Client: How does a minibinder hold a site that mixes greasy side chains, charged groups and exposed backbone? My target is a DUF4251 domain-containing protein from Lewinellaceae.

Target sequence: MNKFMPLTIGLVMLSLGLSAQTLGEKYQLPEEPGELRADGVYQLPASLLPDKKDDLNAFFRFYPDGTFIVYHSRVSPKTKPEVFQTNCNFQYVSSAPAPFNKDYTLKTSGNISRARIAYPDKAVLLEFDVRKDVIATTVRTLDLDGKLIGQTTQYVMHFQQITWPAGSGN

Starting binder: MKKVFKVRVIGKRIDGDDDELYEITMEVLADLPDFLIRLGVNSMLRERGFVVLDMDIDNEIREIEVN

Predicted complex (target, then binder):
Amino acid sequence: MNKFMPLTIGLVMLSLGLSAQTLGEKYQLPEEPGELRADGVYQLPASLLPDKKDDLNAFFRFYPDGTFIVYHSRVSPKTKPEVFQTNCNFQYVSSAPAPFNKDYTLKTSGNISRARIAYPDKAVLLEFDVRKDVIATTVRTLDLDGKLIGQTTQYVMHFQQITWPAGSGN
Amino acid sequence: MKKVFKVRVIGKRIDGDDDELYEITMEVLADLPDFLIRLGVNSMLRERGFVVLDMDIDNEIREIEVN
Repeated sequence: MNKFMPLTIGLVMLSLGLSAQTLGEKYQLPEEPGELRADGVYQLPASLLPDKKDDLNAFFRFYPDGTFIVYHSRVSPKTKPEVFQTNCNFQYVSSAPAPFNKDYTLKTSGNISRARIAYPDKAVLLEFDVRKDVIATTVRTLDLDGKLIGQTTQYVMHFQQITWPAGSGN
Repeated sequence: MKKVFKVRVIGKRIDGDDDELYEITMEVLADLPDFLIRLGVNSMLRERGFVVLDMDIDNEIREIEVN
């Protein structure tokens, strides 16, 4: 017998969020190509919630085997590195049940790495252009016919180093 | 004014019985791509002790006021 108990989490709060900016118009990206670093995380500069007091930030961790995860945290690696050392790993992130637990595997050509995430009604294409300690990240959402849904979203992600404990790997 | 999507989640408590289901609603900023919304909402709810079983994102943009 299922008991259904409605619960509303969070307060509807408003904050000014900044949309992803077009790369090359506001930032001088390093011209030097780089390689994905596995000794830390890349922070994506975007807010989830209109109320910044209860917001989470997205952090990408890339593994040497060409996989990656996205870990969300209210804190940063600079202020609370132990939170990342404990939780920013595949086992913790992937413990959520499907359909929200996706394998993210990269296909790399030079300094560009790409991933495709399939959903029943669309596909999400990720492109990571690695420039030193910065990644220019492009996100496109396509319908099943390959047409762009909405607009291309672009971010500049900055690297933050973390010393991983033994056994934190993928 | 901010633009948001309404998200409806069906979940259960991590330590709860499988027949105790909760409907959880929230609003998220509409300027994020779908997969980041899904991952972020899942992470937020797991942090609060819920396992997400289903998620529906209403892609109709709504405007809300800042308090």

Consultant: It has to cover the nonpolar surface while giving buried polar groups partners. None of these binders has been made or assayed; every structure and outcome is a prediction.

At the start, the binder's helix sets F35, L36 and L39 against nonpolar target residues, while its D34, E47 and R48 form salt bridges with target K122, R74 and D54, respectively. The binder's strands meet the target loop from S47 to P50. Each trial modifies the best design so far, called the parent.

Client: What happens with R48→Y and N67→I?

Consultant: The variant is predicted to bind far worse. Tyrosine cannot replace the salt bridge from binder R48 to target D54, although it removes a positive charge near target R74. Binder N67 has no steady contact. Losing the bridge is a plausible cause, but the variant has no reliable placement to inspect.

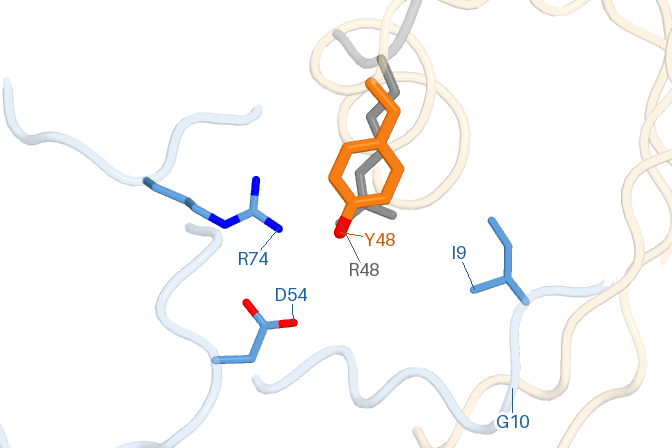
Binder R48→Y with target D54 and R74, showing the old side chain in gray, the new in orange and target residues in blue. The close-ups each come from a single predicted structure, whose polar contacts are dashed; some don't hold up in repeat predictions, and the text doesn't count them.

Client: And E27→D with S43→N?

Consultant: Predicted binding is about the same, so the parent stays. On the binder's helix, asparagine touches and hydrogen-bonds to target H72 just as serine does. On its second strand, either acid at position 27 only grazes target L49 and P50.

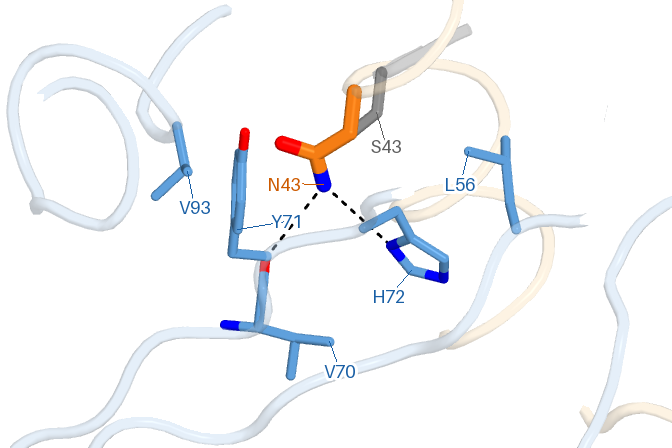
Binder S43→N with target L56, V70 and H72.

Client: What about E20→L and L36→I?

Consultant: That pair is predicted to bind worse. Binder loop position 20 makes no steady contact either way. In the helix, I36 keeps leucine's contact with target L44 and adds A58, F60 and V70. Elsewhere the binder gains contacts with target Y155 and F60, while its D34 stops packing against target K122. These mostly added contacts do not explain the decline.

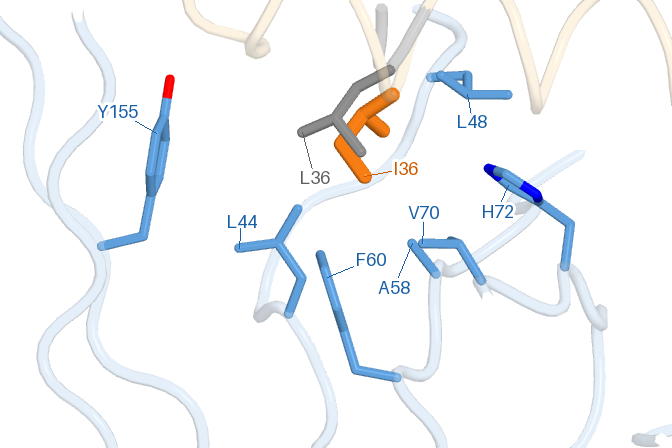
Binder L36→I with target L44, A58, F60 and V70.

Client: How does the trial of K2→F and E65→D fare?

Consultant: It is predicted to bind far worse. In the parent, K2 on the first strand rests against target P50, and binder E65 has no regular partner. A rigid ring may be a poor substitute for flexible, charged lysine, but without a trustworthy bound structure neither substitution can be blamed.

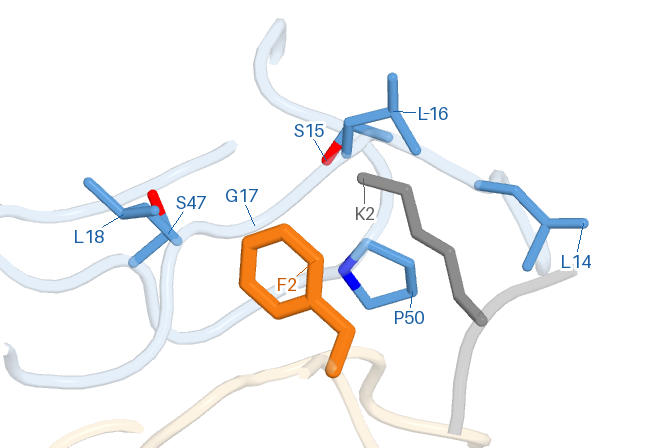
Binder K2→F, overlaid on the parent's pose, with target S47 and P50.

Client: Suppose we take I24→M and R46→W.

Consultant: Much worse binding is predicted. Binder I24 has no lasting target contact, whereas helix residue R46 lies against target Y92 and hydrogen-bonds to its backbone. Tryptophan's bulk might fit poorly there, though the variant's position is too uncertain to tell.

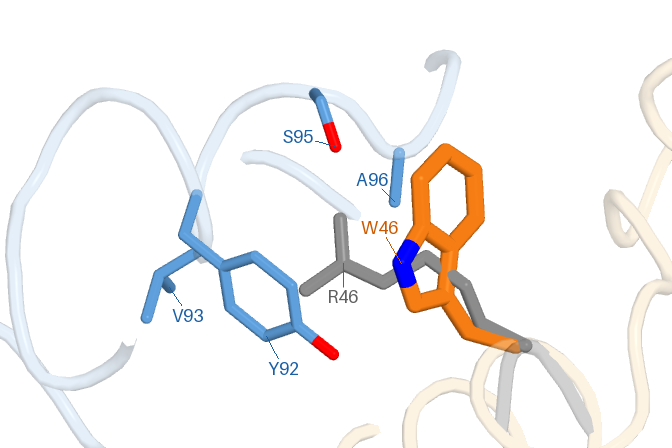
Binder R46→W, overlaid on the parent's pose, with target Y92, S95 and A96.

Client: What do S43→A and M44→Y do?

Consultant: This design is predicted to bind better and becomes the parent. Binder A43 still touches target H72, giving up serine's hydrogen bond. Next along the helix, Y44 contacts target L49, where methionine reaches both L49 and L56. The contacts alone do not account for the gain. Alanine favors helices and tyrosine offers a broad, less flexible surface, so either could contribute.

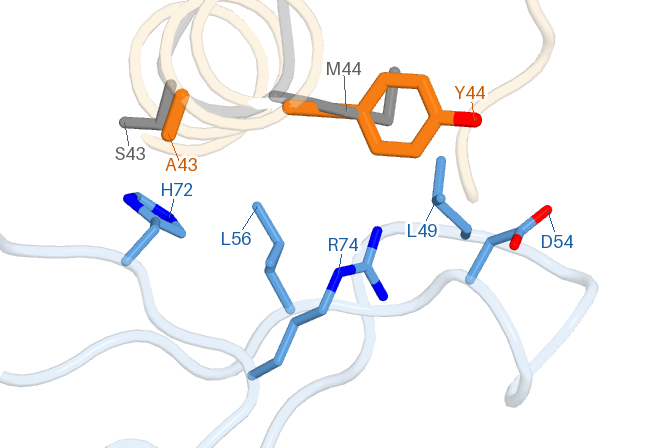
Binder M44→Y and S43→A with target L49, D54, L56 and H72.

Client: From that parent, how about D34→E and R46→I?

Consultant: There is no appreciable change in predicted binding, and neither is kept. The longer acid at binder position 34 preserves the salt bridge to target K122. Binder I46 merely brushes target A96, giving up arginine's hydrogen bonds to target Y92 and S95. New hydrogen bonds from binder D31 and Y44 to target Y155 and D54 may compensate, or arginine's contacts may matter little.

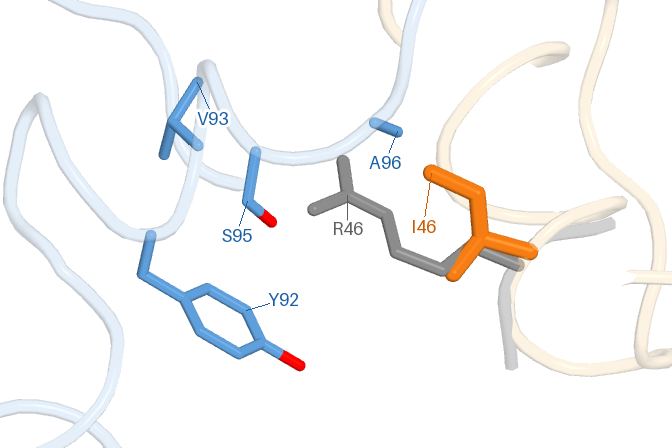
Binder R46→I with target Y92, S95 and A96.

Client: And L29→Y together with A43→G?

Consultant: They give a design predicted to bind far worse. Binder Y29 retains leucine's contacts along target S47 to P50, including the backbone hydrogen bond with L48, but binder G43 scarcely reaches target H72, and the binder shifts. Glycine removes a packing methyl group and tends to loosen helices, which could explain the loss, though tyrosine may share responsibility.

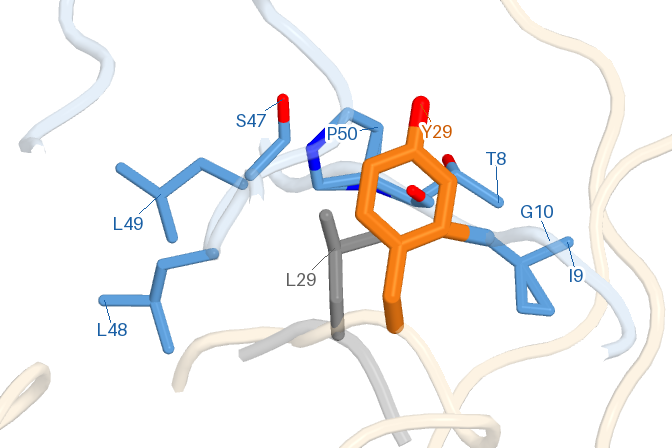
Binder L29→Y with target S47, L48, L49 and P50.

Client: What comes of R38→H and V41→E?

Consultant: The prediction is for much worse binding. In the parent's helix, R38 leans on target F100 and V41 lightly touches target L48; neither replacement holds a contact. The binder moves, its L29 losing packing with target L48 and its F35 with target Y119 and V124. Histidine's shorter reach, or a charge beside a nonpolar surface, may be the reason.

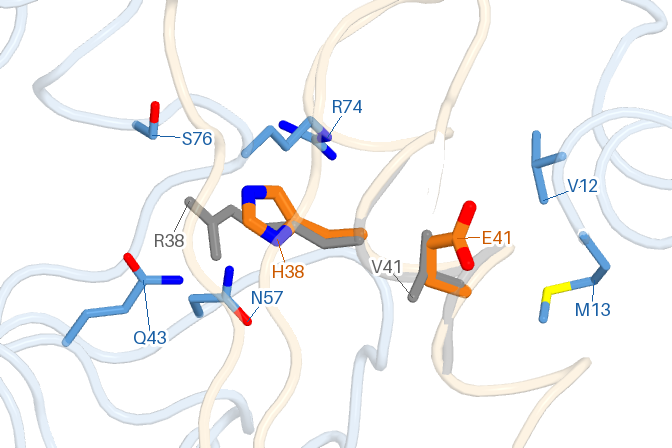
Binder R38→H and V41→E, with the parent overlaid on the new pose, and target Q43, N57 and R74.

Client: How about A43→N and Y44→M?

Consultant: This variant is predicted to bind worse. Binder N43 adds a hydrogen bond to target H72, and binder M44 regains target L56. Since asparagine and serine appear comparable at position 43, this roughly undoes the A43 and Y44 pairing. The bond to H72 seems insufficient to make up for that.

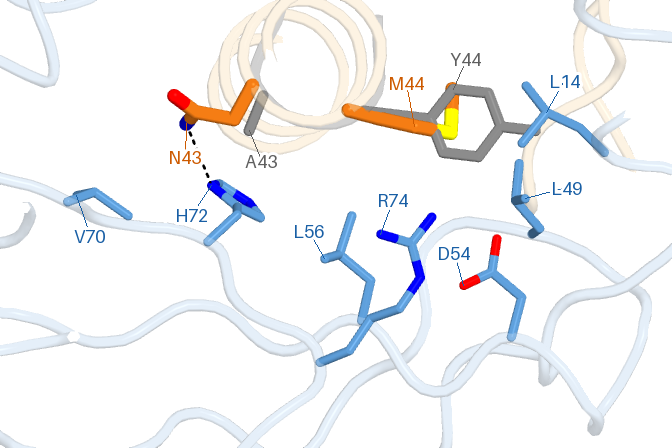
Binder Y44→M and A43→N, with the parent overlaid on the new pose, and target L49, L56 and H72.

Client: What of F5→Y with N59→F?

Consultant: Better binding is predicted, and both carry forward. Binder loop residue N59 has no steady partner, but phenylalanine there lies against target I149 and G150, probably burying more nonpolar surface. Binder position 5 stays out of contact, although its effect is not isolated. Binder D31 also gains a backbone hydrogen bond to target Y155, and binder P33 and D34 reach target T153 and T141, while binder F35 leaves target Y119.

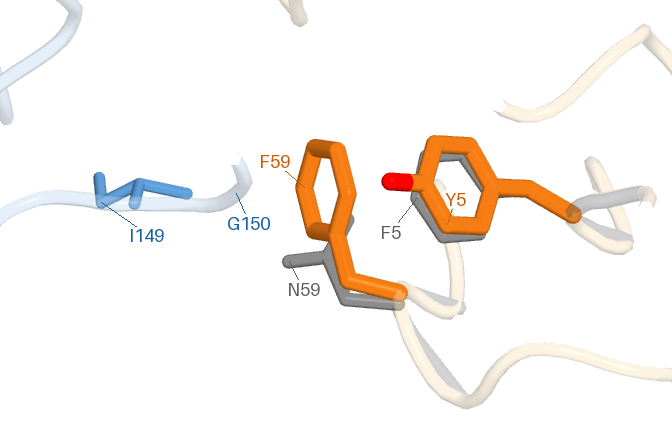
Binder N59→F and F5→Y, with the previous parent overlaid on the new pose, and target I149 and G150.

Client: And the trial with G11→A and V51→A?

Consultant: It is predicted to bind about as well as the parent, which remains in place. Binder position 11 engages nothing on the target in either form. On the third strand, alanine still meets target P97, suggesting that valine's extra methyl groups add little.

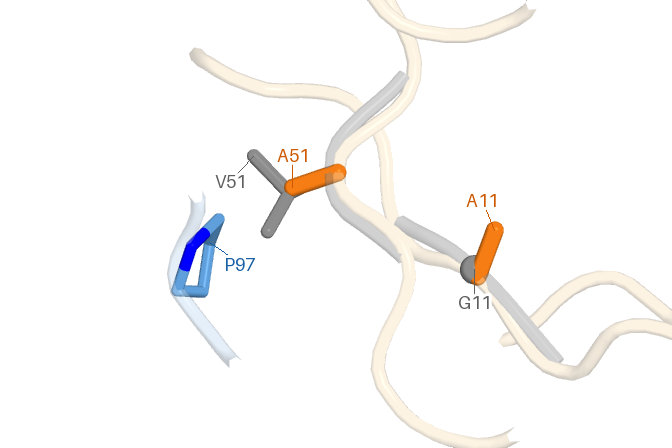
Binder V51→A and G11→A with target P97.

Client: What follows from Y22→F and L29→I?

Consultant: The result is predicted to bind far worse. Binder position 22 has no steady contact before or after. Binder I29 keeps only target L49, losing S47, L48, P50 and the backbone hydrogen bond, and binder K2 also releases target P50. Isoleucine branches closer to the backbone than leucine, which may hinder the strand's approach to this loop.

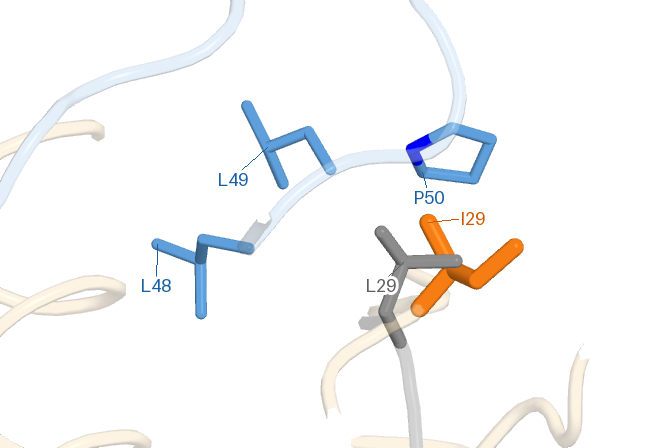
Binder L29→I, with the parent overlaid on the new pose, and target L48, L49 and P50.

Client: How do E20→D and E27→R fare?

Consultant: Far worse, by the binding prediction. Binder E20 has no regular contact and E27 only skims target L49 and P50, so the parent's contacts explain little, and the variant has no dependable placement. Reversing the charge and lengthening the side chain at 27 is the more drastic change, making it the likelier suspect.

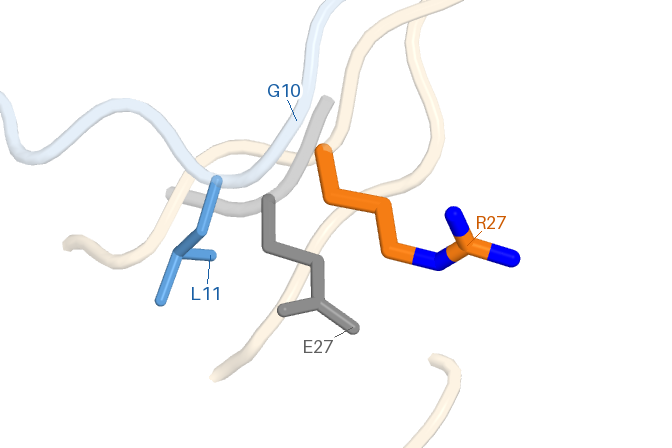
Binder E27→R with target G10 and L11.

Client: What about Y5→F and E27→Y?

Consultant: This too is predicted to bind much worse, with no convincing bound arrangement. Tyrosine may be too bulky for binder position 27, at the edge of the target loop. However, the reversion at binder position 5 could matter even without direct target contact.

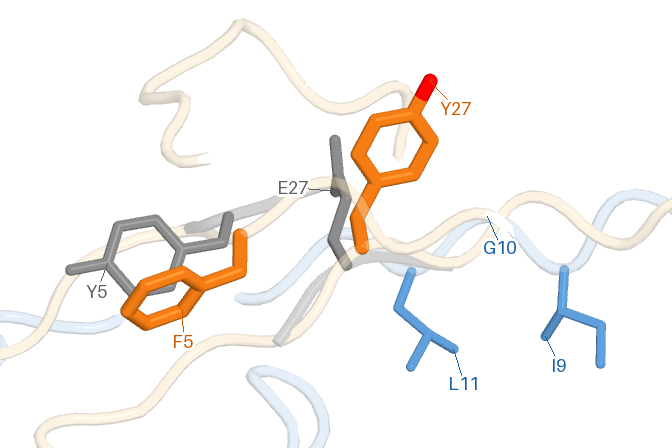
Binder E27→Y and Y5→F, overlaid on the parent's pose, with target I9, G10 and L11.

Client: And E23→F plus V66→Y?

Consultant: Predicted binding is far worse. Neither strand residue E23 nor loop residue V66 of the parent consistently touches the target, and the variant cannot be placed with confidence. The contacts leave the cost of these two aromatic rings unexplained.

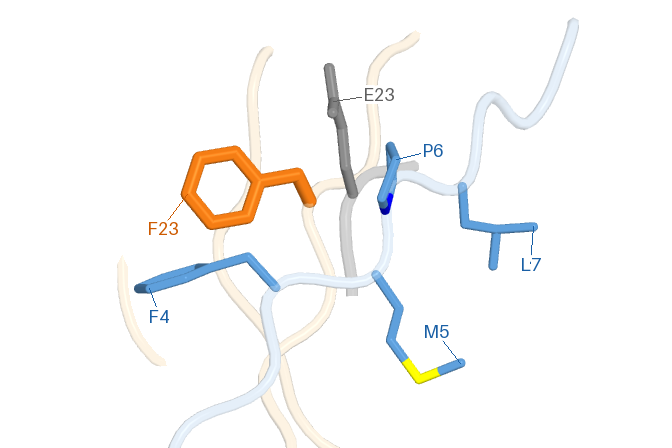
Binder E23→F with target F4, M5, P6 and L7.

Client: What happens with K2→Y and A43→N?

Consultant: The design is predicted to bind far worse, and its position is unresolved. In this parent, K2 rests on target P50 and hydrogen-bonds to its backbone, while binder A43 meets target H72. Both aromatic replacements of K2 accompany large losses, suggesting that lysine suits this spot, though each comes with another substitution.

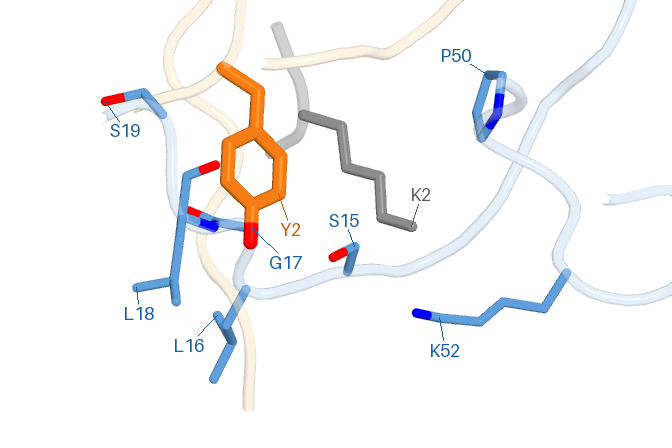
Binder K2→Y, overlaid on the parent's pose, with target P50 and K52.

Client: How about E27→N and L29→N?

Consultant: This pair is predicted to bind better, and both are kept. Binder N29 preserves the backbone pairing with target L48 and trades leucine's packing for hydrogen bonds to target S47 and the backbones of S47 and L49. An amide can both donate and accept hydrogen bonds, which probably suits this loop's exposed peptide groups. Binder N27 still only grazes target L49 and P50, though removing the charge may help. The gain comes despite binder K2 losing its hydrogen bond and binder R46 leaving target Y92.

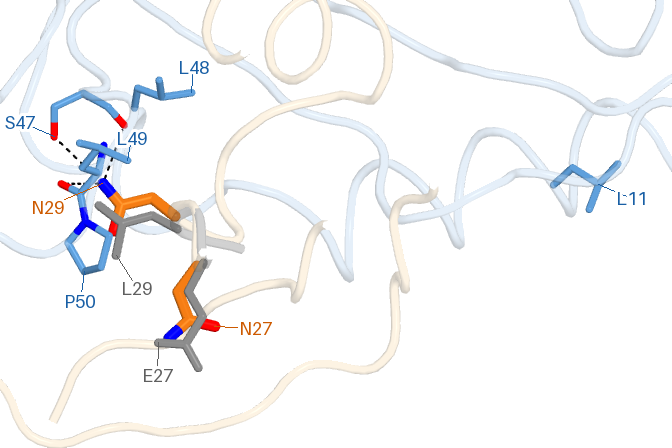
Binder L29→N and E27→N with target S47, L48, L49 and P50.

Client: Which design is best overall?

Consultant: The one carrying F5→Y, E27→N, L29→N, S43→A, M44→Y and N59→F. It is predicted to bind far better than the start, with a confidently modelled interface.

Final binder: MKKVYKVRVIGKRIDGDDDELYEITMNVNADLPDFLIRLGVNAYLRERGFVVLDMDIDFEIREIEVN

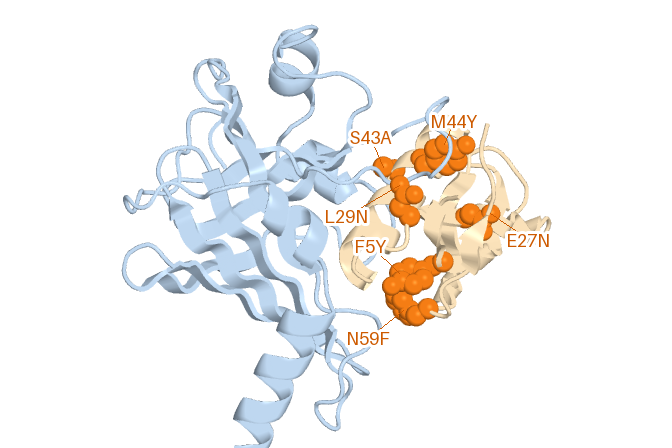
The final complex, with the target pale blue, the binder pale orange and side chains that differ from the start as orange spheres.

Client: So what does this target want from a binder?

Consultant: The predictions favor a nonpolar helix face, with binder F35, L36 and L39 covering target V124, L126, V139, L44, V70 and F100. Around it, binder D34, E47 and R48 pair with target K122, R74 and D54, and either acid appears acceptable at 34. They also favor small A43 against target H72 together with aromatic Y44 against target L49 and D54, and a ring at binder position 59 for target I149 and G150. At the target's S47 to P50 loop, they prefer a hydrogen-bonding asparagine at binder position 29, supported by a modest polar residue at 27 and lysine at 2.

On the binder, they disfavor aromatics at 2, 27, 29, 46 and 48, arginine at 27, isoleucine at 29 or 36, glycine at 43, and H38 combined with E41. All these lessons come from paired substitutions, so each is provisional for a single position, and extra contacts alone do not ensure better predicted binding.